# Substitutions in a minibinder against an Actinomycetota deaminase/reductase

The target was diaminohydroxyphosphoribosylaminopyrimidine deaminase/5-amino-6-(5-phosphoribosylamino)uracil reductase from Actinomycetota.

Target sequence: MDLDPDRRWLREAIRASRSCLPSPTAYSVGAVIVDEHGRERSRGFSRDRDPVVHAEQSALLRLGGSGADLSRSTIYTSMEPCTVRRSAPRTCADLIIAARLRRVVLALPEPPLFARCLGIETLRNAGIEVVTIPDLGAEVEAINAALLAG

Starting binder sequence: GKPELSDSQYNELASKIQKVVDLAKAGDKEYLRVIDEEMKALMVRILSPLVTEKQLKLKLGAADEVGEEMSWFVDNDFSAEDILDYIVYDGPH

Backbone model:
């Protein structure tokens, strides 16, 4: 039994990423938002509602414009939130900051396959706590092995 | 690395994507041929000196994805420039 709630929820985010439709051009990522009482508020995974949506974006969209107070909530994501997204007005890092989430817990810093991702630094500079649990990153790499191998 | 296109390269590719968008809005499936034969050839010419072979393959795959999901991109008002940014500049996440 894993007694660390952060590891438990990060595994849930990684499990959610297994629901992604396979993509030859995009990572498969999962995200879970959990409140201060340890209750899941939402989850999302890459491309779960449209061809371009990111996991973190989908999880936040499922909370909607309800005005939910996320200042004591944590988002668990299998991979580092993006900081480059020129085709959209906001990146996932921007959305997390705008939602005022307290914490981000992630397994795998984004590999430098595409662009240099500065998600961890960007979030920390905005005052959001960022925790990396890197030993869970191997499972994320395995889920994305076809993309990473080329 | 992501490429930085010159203004001329950007505009040339955006113009081709605009042709794709216009055909798709008209319900003309010719846009699929334009993607495969014109847009992707242009992408190879412009991007080959700017990116690695793997990066080029991924961007060409993104062009195929746009073709497969073209109605969604049109219905959600993606401009030619938005589609260009998606294919060339945005990484997956």
């Amino acid at each position: 039994m894993d007694l660390d709630p952060d590891r438990r929820w990060l595994r849930e985010a990684i499990r959610a990423s297994r629901s992604c439709l396979p993509s030859p051009t995009a990572y498969s990522v999962g995200a879970v938002i959990v409140d201060e009482h340890g209750r899941e508020r939402s989850r999302g995974f890459s491309r779960d509602r449209d061809p371009v949506v990111h996991a973190e974006q989908s999880a936040l969209l499922r909370l909607g414009g309800s005005g939910a107070d996320l200042s004591r909530s944590t988002i668990y994501t299998s991979m580092e939130p993006c900081t480059v997204r020129r085709s959209a007005p906001r990146t996932c890092a921007d959305l997390i900051i705008a939602a005022r989430l307290r914490r981000v817990v992630l397994a795998l810093p984004e590999p430098p396959l595409f662009a240099r991702c500065l998600g961890i630094e960007t979030l920390r500079n905005a005052g959001i706590e960022v925790v990396t649990i890197p030993d869970l990153g191997a499972e994320v790499e395995a889920i994305n092995a076809a993309l990473l191998a080329g | 690395g992501k490429p930085e296109l010159s203004d001329s390269q950007y505009n040339e590719l955006a113009s081709k994507i605009q042709k794709v968008v216009d055909l798709a809005k008209a319900g003309d499936k010719e846009y699929l041929r334009v993607i495969d034969e014109e847009m992707k050839a242009l992408m190879v010419r412009i991007l080959s000196p700017l990116v690695t072979e793997k990066q080029l393959k991924l961007k060409l795959g993104a062009a195929d994805e746009v073709g497969e999901e073209m109605s969604w991109f049109v219905d959600n008002d993606f401009s030619a420039e938005d589609i260009l940014d998606y294919i060339v500049y945005d990484g997956p996440h």

All structures and effects on binding were computed, and none was tested experimentally.

Step 1. Applied to the starting binder, glutamate 4 to methionine was predicted to disfavor binding strongly. Glu4, in a loop, had formed a salt bridge with target Arg86, and the variant could not be placed reliably. Loss of that charge pair was a plausible cause, and Glu4 was kept.

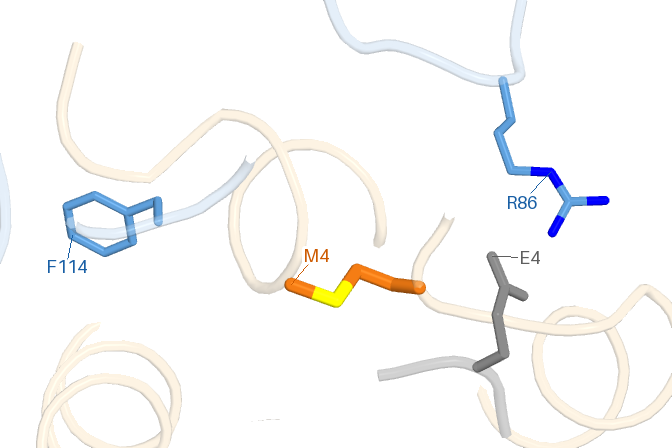
Glutamate 4 (gray) to methionine (orange), with target Arg86 and Phe114 (blue). Dashes in these pictures mark polar contacts in a single prediction; the text goes by what most predictions agree on, which may be fewer bonds.

Step 2. Modeled binding after phenylalanine 78 to tryptophan was far better than that of the starting binder. Phe78, in a loop, had only grazed target Ser87, whereas Trp78 packed against target Val52 and Ser87, probably because its larger ring reached farther. This variant became the current lead.

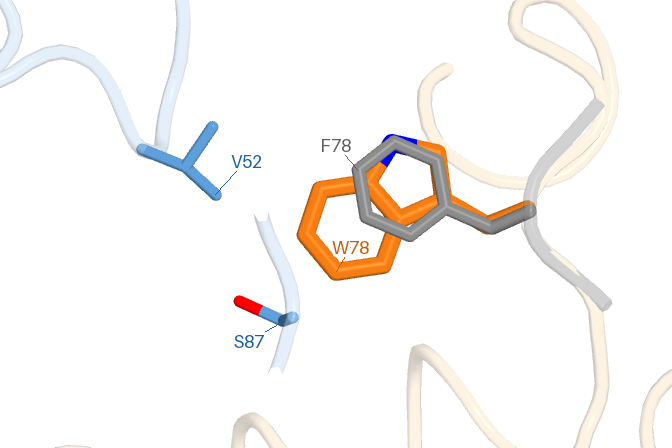
Phenylalanine 78 to tryptophan, with target Val52 and Ser87.

Step 3. Introduced into helix 4, tyrosine 89 to proline severely compromised predicted affinity. Tyr89 had rested against target Arg86, and no dependable complex emerged with proline, which lacks a backbone amide hydrogen and may have distorted the helix. The substitution was dropped.

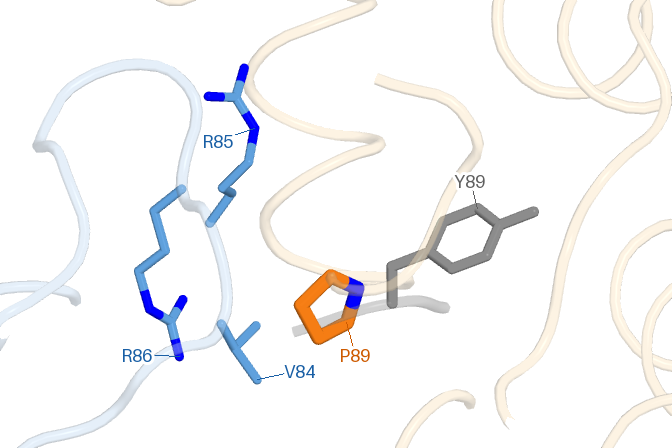
Tyrosine 89 to proline, with target Val84, Arg85 and Arg86.

Step 4. The prediction for lysine 54 to glycine was a large loss of binding. From helix 3, Lys54 had contacted target Leu113 and Gly150 and hydrogen-bonded to the target backbone at Leu147 and Leu148. The variant's placement was uncertain, plausibly because glycine has no side chain to make these bonds. Lys54 stayed.

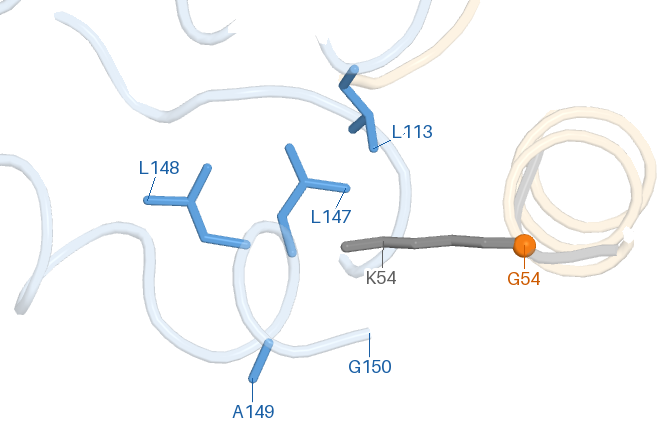
Lysine 54 to glycine, superimposed on the earlier design's pose, with target Leu113 and Leu147 through Gly150.

Step 5. The computed consequence of glutamate 69 to asparagine with tryptophan 72 to tyrosine was preserved binding. In helix 3, Asn69 still touched target Pro51, and Tyr72 still covered target Asp50, Pro51 and Val52. A neutral amide and a smaller ring apparently sufficed against this loop, but neither was carried forward.

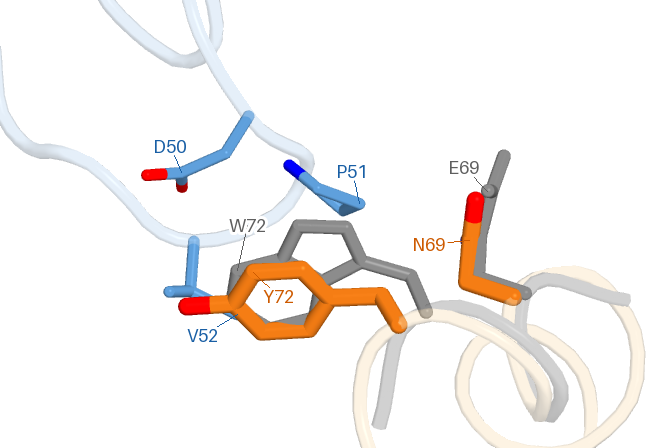
Glutamate 69 to asparagine and tryptophan 72 to tyrosine, with target Asp50, Pro51 and Val52.

Step 6. Applied to the current lead, tyrosine 89 to phenylalanine was predicted to be binding-neutral. The ring remained against target Arg86, suggesting that the hydroxyl was dispensable. Binder Asp85 gained a salt bridge to the same arginine without evident benefit, and Tyr89 was retained.

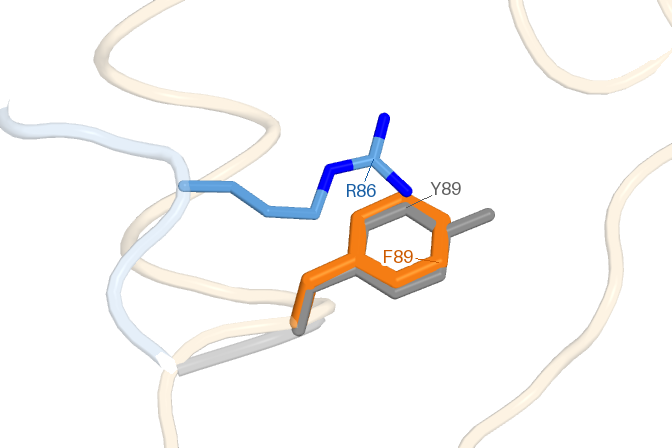
Tyrosine 89 to phenylalanine, with target Arg86.

Step 7. Modeled binding after glutamate 69 to aspartate was on par with that of the current lead. The shorter acid still reached target Pro51, so side-chain length seemed to matter little. Binder Asp85 gained the salt bridge to target Arg86, and binder Tyr86 met target Ser87, but the lead was unchanged.

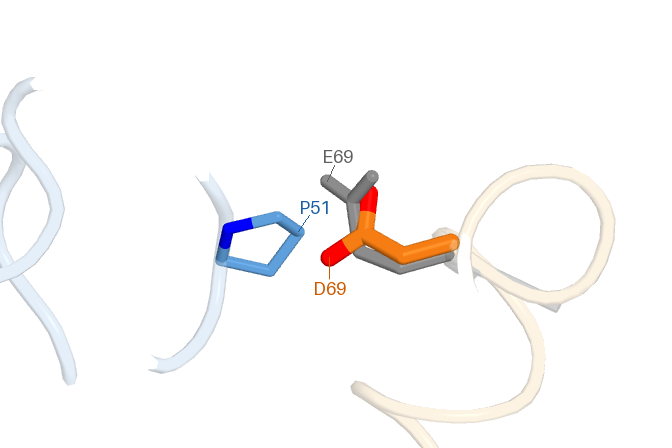
Glutamate 69 to aspartate, with target Pro51.

Step 8. Introduced into the binder, lysine 54 to methionine gave a much poorer predicted affinity, and no convincing binding mode was found. Methionine approximates lysine's shape but cannot donate side-chain hydrogen bonds to target Leu147 and Leu148. Together with the glycine result, this suggested a need for a charged donor, and the substitution was discarded.

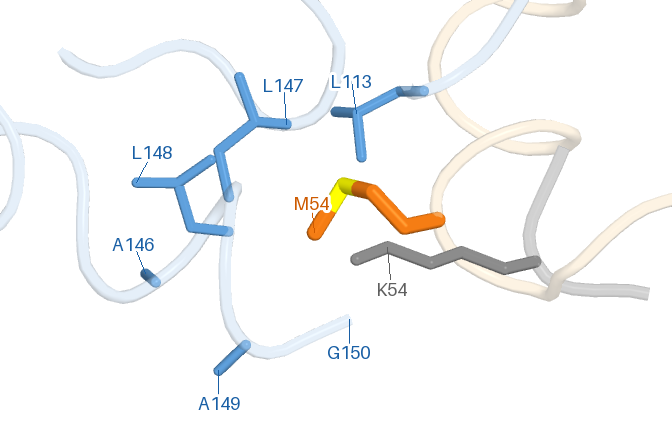
Lysine 54 to methionine, with target Leu113 and Ala146 through Gly150.

Step 9. The prediction for leucine 58 to glycine with alanine 62 to leucine was a large loss of binding. In helix 3, Leu58 had packed against target Leu113, Phe114 and Leu147, while Ala62 had only brushed target Thr25. The variant had no reliable pose and was dropped. Lost hydrophobic packing, a loosened helix or crowding by Leu62 could each have contributed.

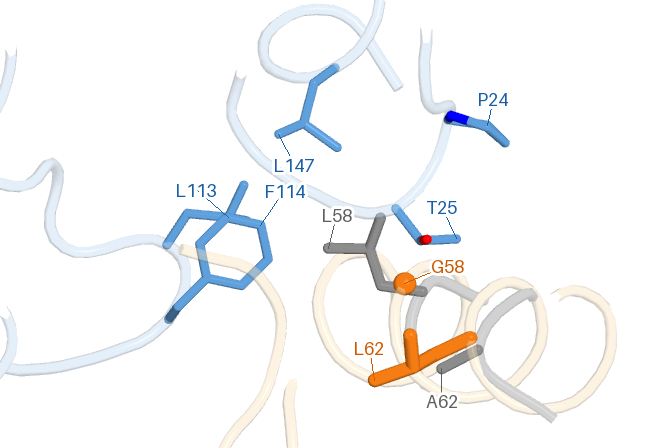
Leucine 58 to glycine and alanine 62 to leucine, with target Thr25, Leu113, Phe114 and Leu147.

Step 10. The computed consequence of tyrosine 89 to isoleucine was weakened binding. Ile89 still touched target Arg86. Binder His93 lost contact with target Cys82, while binder Glu65 and Tyr86 gained contacts with target Pro24 and Ser87, respectively. These shifts offered no clear explanation, although a β-branched residue may have suited the site less well. Tyr89 stayed.

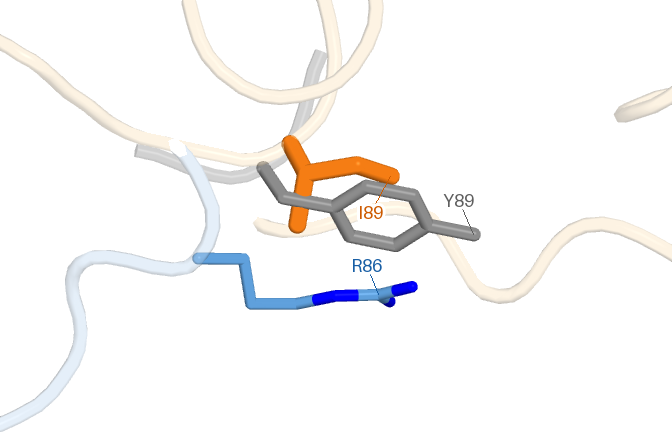
Tyrosine 89 to isoleucine, with target Arg86.

Step 11. Applied together, lysine 54 to arginine and aspartate 82 to arginine were predicted to favor binding. Arg54 kept the contact with target Leu113 and the hydrogen bonds to Leu147 and Leu148, but left Gly150. In helix 4, Asp82 had scarcely reached target Ser87, whereas Arg82 lay against it and hydrogen-bonded to its backbone. Binder Tyr86 also met that serine, while binder Leu58 and Pro92 lost contact with target Leu147. Neither substitution could be credited alone, and both entered the current lead.

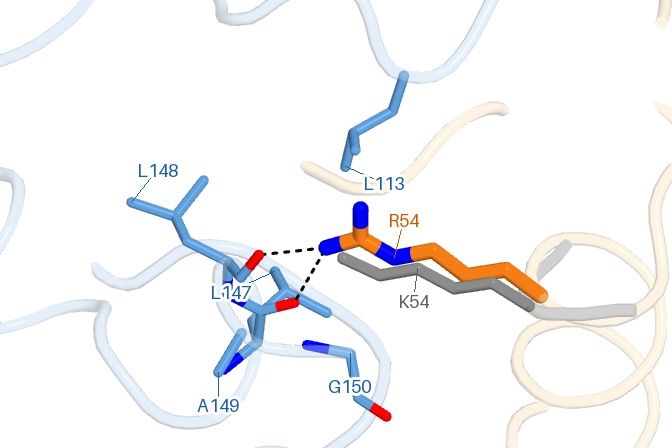
Lysine 54 to arginine, with target Leu113 and Leu147 through Gly150.

Step 12. Modeled binding after tyrosine 89 to phenylalanine matched that of the new lead. Packing against target Arg86 persisted, again implying little role for the hydroxyl. The substitution was not kept.

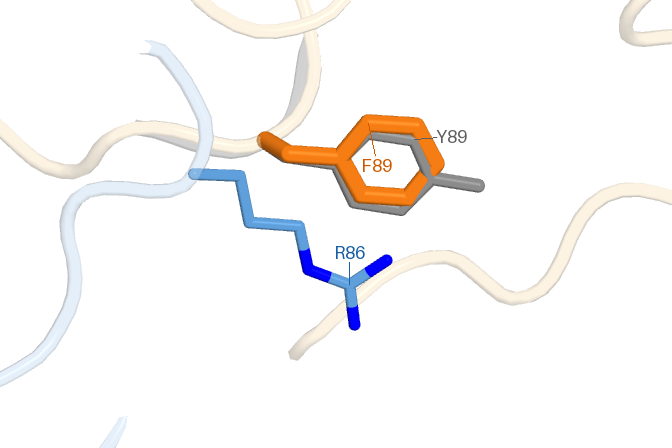
Tyrosine 89 to phenylalanine, with target Arg86.

Step 13. Introduced into the current lead, tyrosine 89 to arginine conserved predicted affinity. Arg89 packed against target Arg86 despite their like charges. Its flat guanidinium group may have stood in for an aromatic ring, as isoleucine and proline could not. Tyr89 was retained.

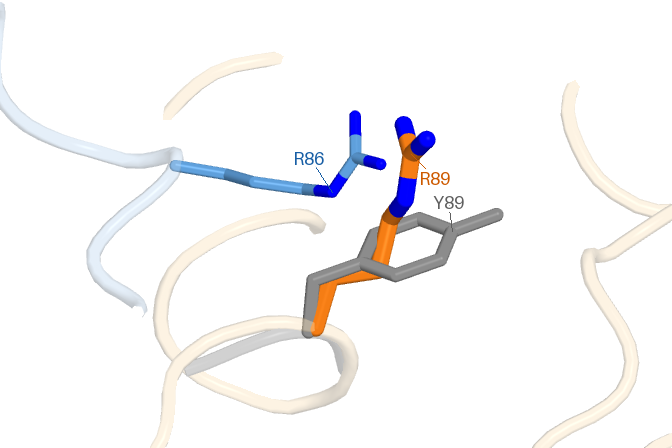
Tyrosine 89 to arginine, with target Arg86.

Step 14. The prediction for alanine 62 to arginine was a gain in binding. Arg62 turned a marginal contact with target Thr25 into packing and a hydrogen bond to its backbone, probably by combining reach with a donor group. Binder Arg54 and His93 gained contacts with target Phe114 and Met79, respectively, and binder Lys57 hydrogen-bonded to the backbone of target Gly150, although binder Tyr86 left target Ser87. This variant became the current lead.

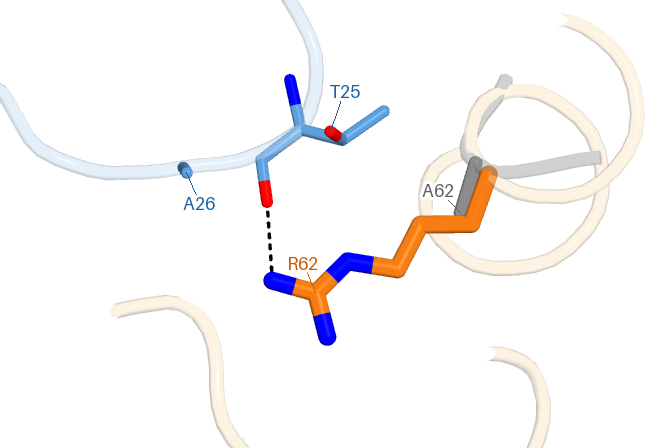
Alanine 62 to arginine, with target Thr25 and Ala26.

Step 15. Applied to the current lead, valine 44 to threonine was predicted to be binding-neutral. Neither residue at this helix 2 position touched the target consistently, which likely explained the result. Val44 stayed.

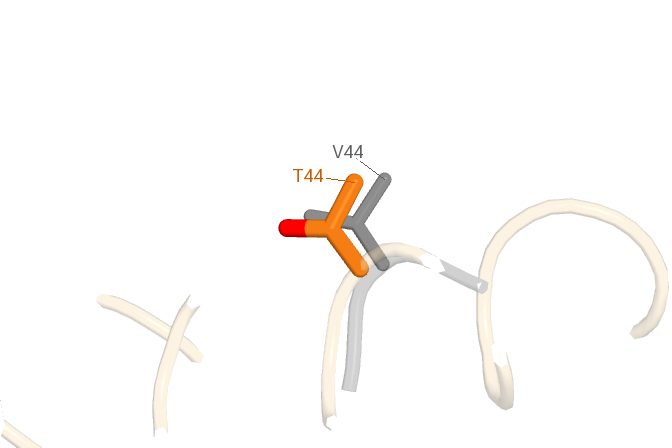
Valine 44 to threonine, with no target residue near enough to be drawn.

Step 16. Modeled binding after glutamate 65 to arginine was comparable to that of the current lead. This helix 3 position exchanged a hydrogen bond to target Thr25 for a glancing contact with target Pro51, and binder Lys57 lost its bond to target Gly150. Neither bond appeared essential, and the lead was unchanged.

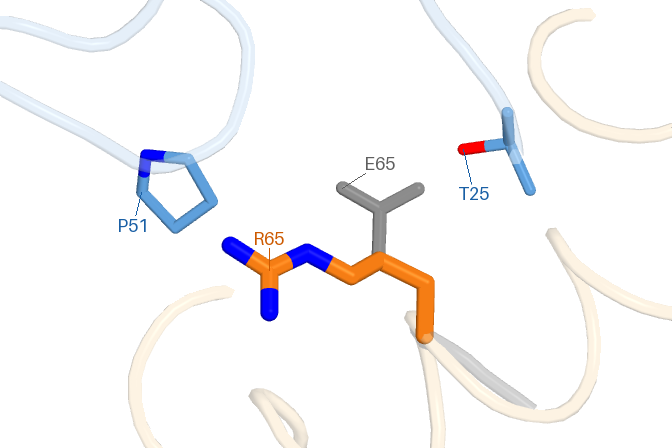
Glutamate 65 to arginine, with target Thr25 and Pro51.

Step 17. The computed consequence of tyrosine 89 to phenylalanine with proline 92 to leucine was preserved binding. Phe89 stayed against target Arg86. In the terminal loop, Leu92 lost target Glu110 but kept the backbone hydrogen bond with target Tyr27 and the packing against Tyr27 and Phe114, which perhaps sufficed. Binder Arg54 lost its contact with target Phe114, and binder Lys57 its bond to target Gly150. Neither substitution was carried forward.

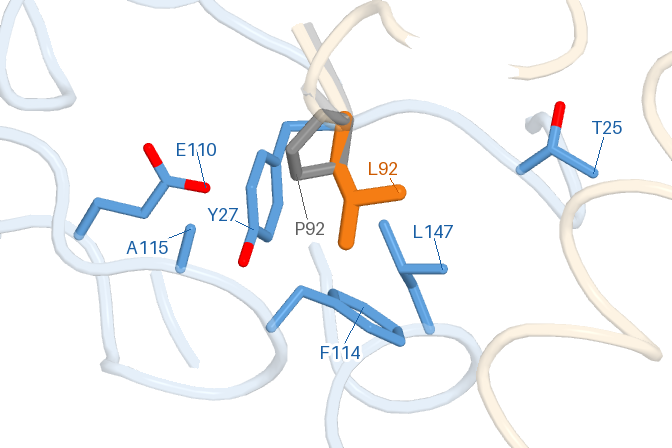
Proline 92 to leucine, with target Tyr27, Glu110 and Phe114 among the residues drawn.

The best design overall came from step 14 and differed from the start by Arg54, Arg62, Trp78 and Arg82. Its interface was modeled with confidence, and its predicted binding was far better than that of the starting binder.

Final binder sequence: GKPELSDSQYNELASKIQKVVDLAKAGDKEYLRVIDEEMKALMVRILSPLVTERQLKLKLGRADEVGEEMSWFVDNDWSAERILDYIVYDGPH

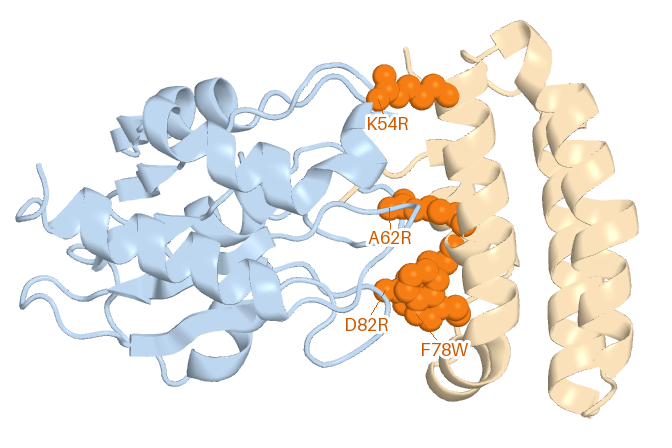
The final complex, with the target pale blue, the binder pale orange and the substituted side chains as orange spheres.

The predictions favored long, positively charged hydrogen-bond donors directed at the target backbone: lysine or arginine at binder position 54 for target Leu147 and Leu148, and arginine at 62 for target Thr25. Binder Arg82 fitted this pattern at target Ser87 but was tested only alongside Arg54. They also favored tryptophan at binder position 78 against target Val52 and Ser87, and a flat-ended side chain at 89 against target Arg86. Binder Glu4 was preferred to methionine, although its salt bridge was absent from the final model. Binder positions 44, 65, 69, 72 and 92 tolerated the replacements tried. The predictions argued against glycine or methionine at 54, proline or isoleucine at 89, and glycine at 58 combined with leucine at 62.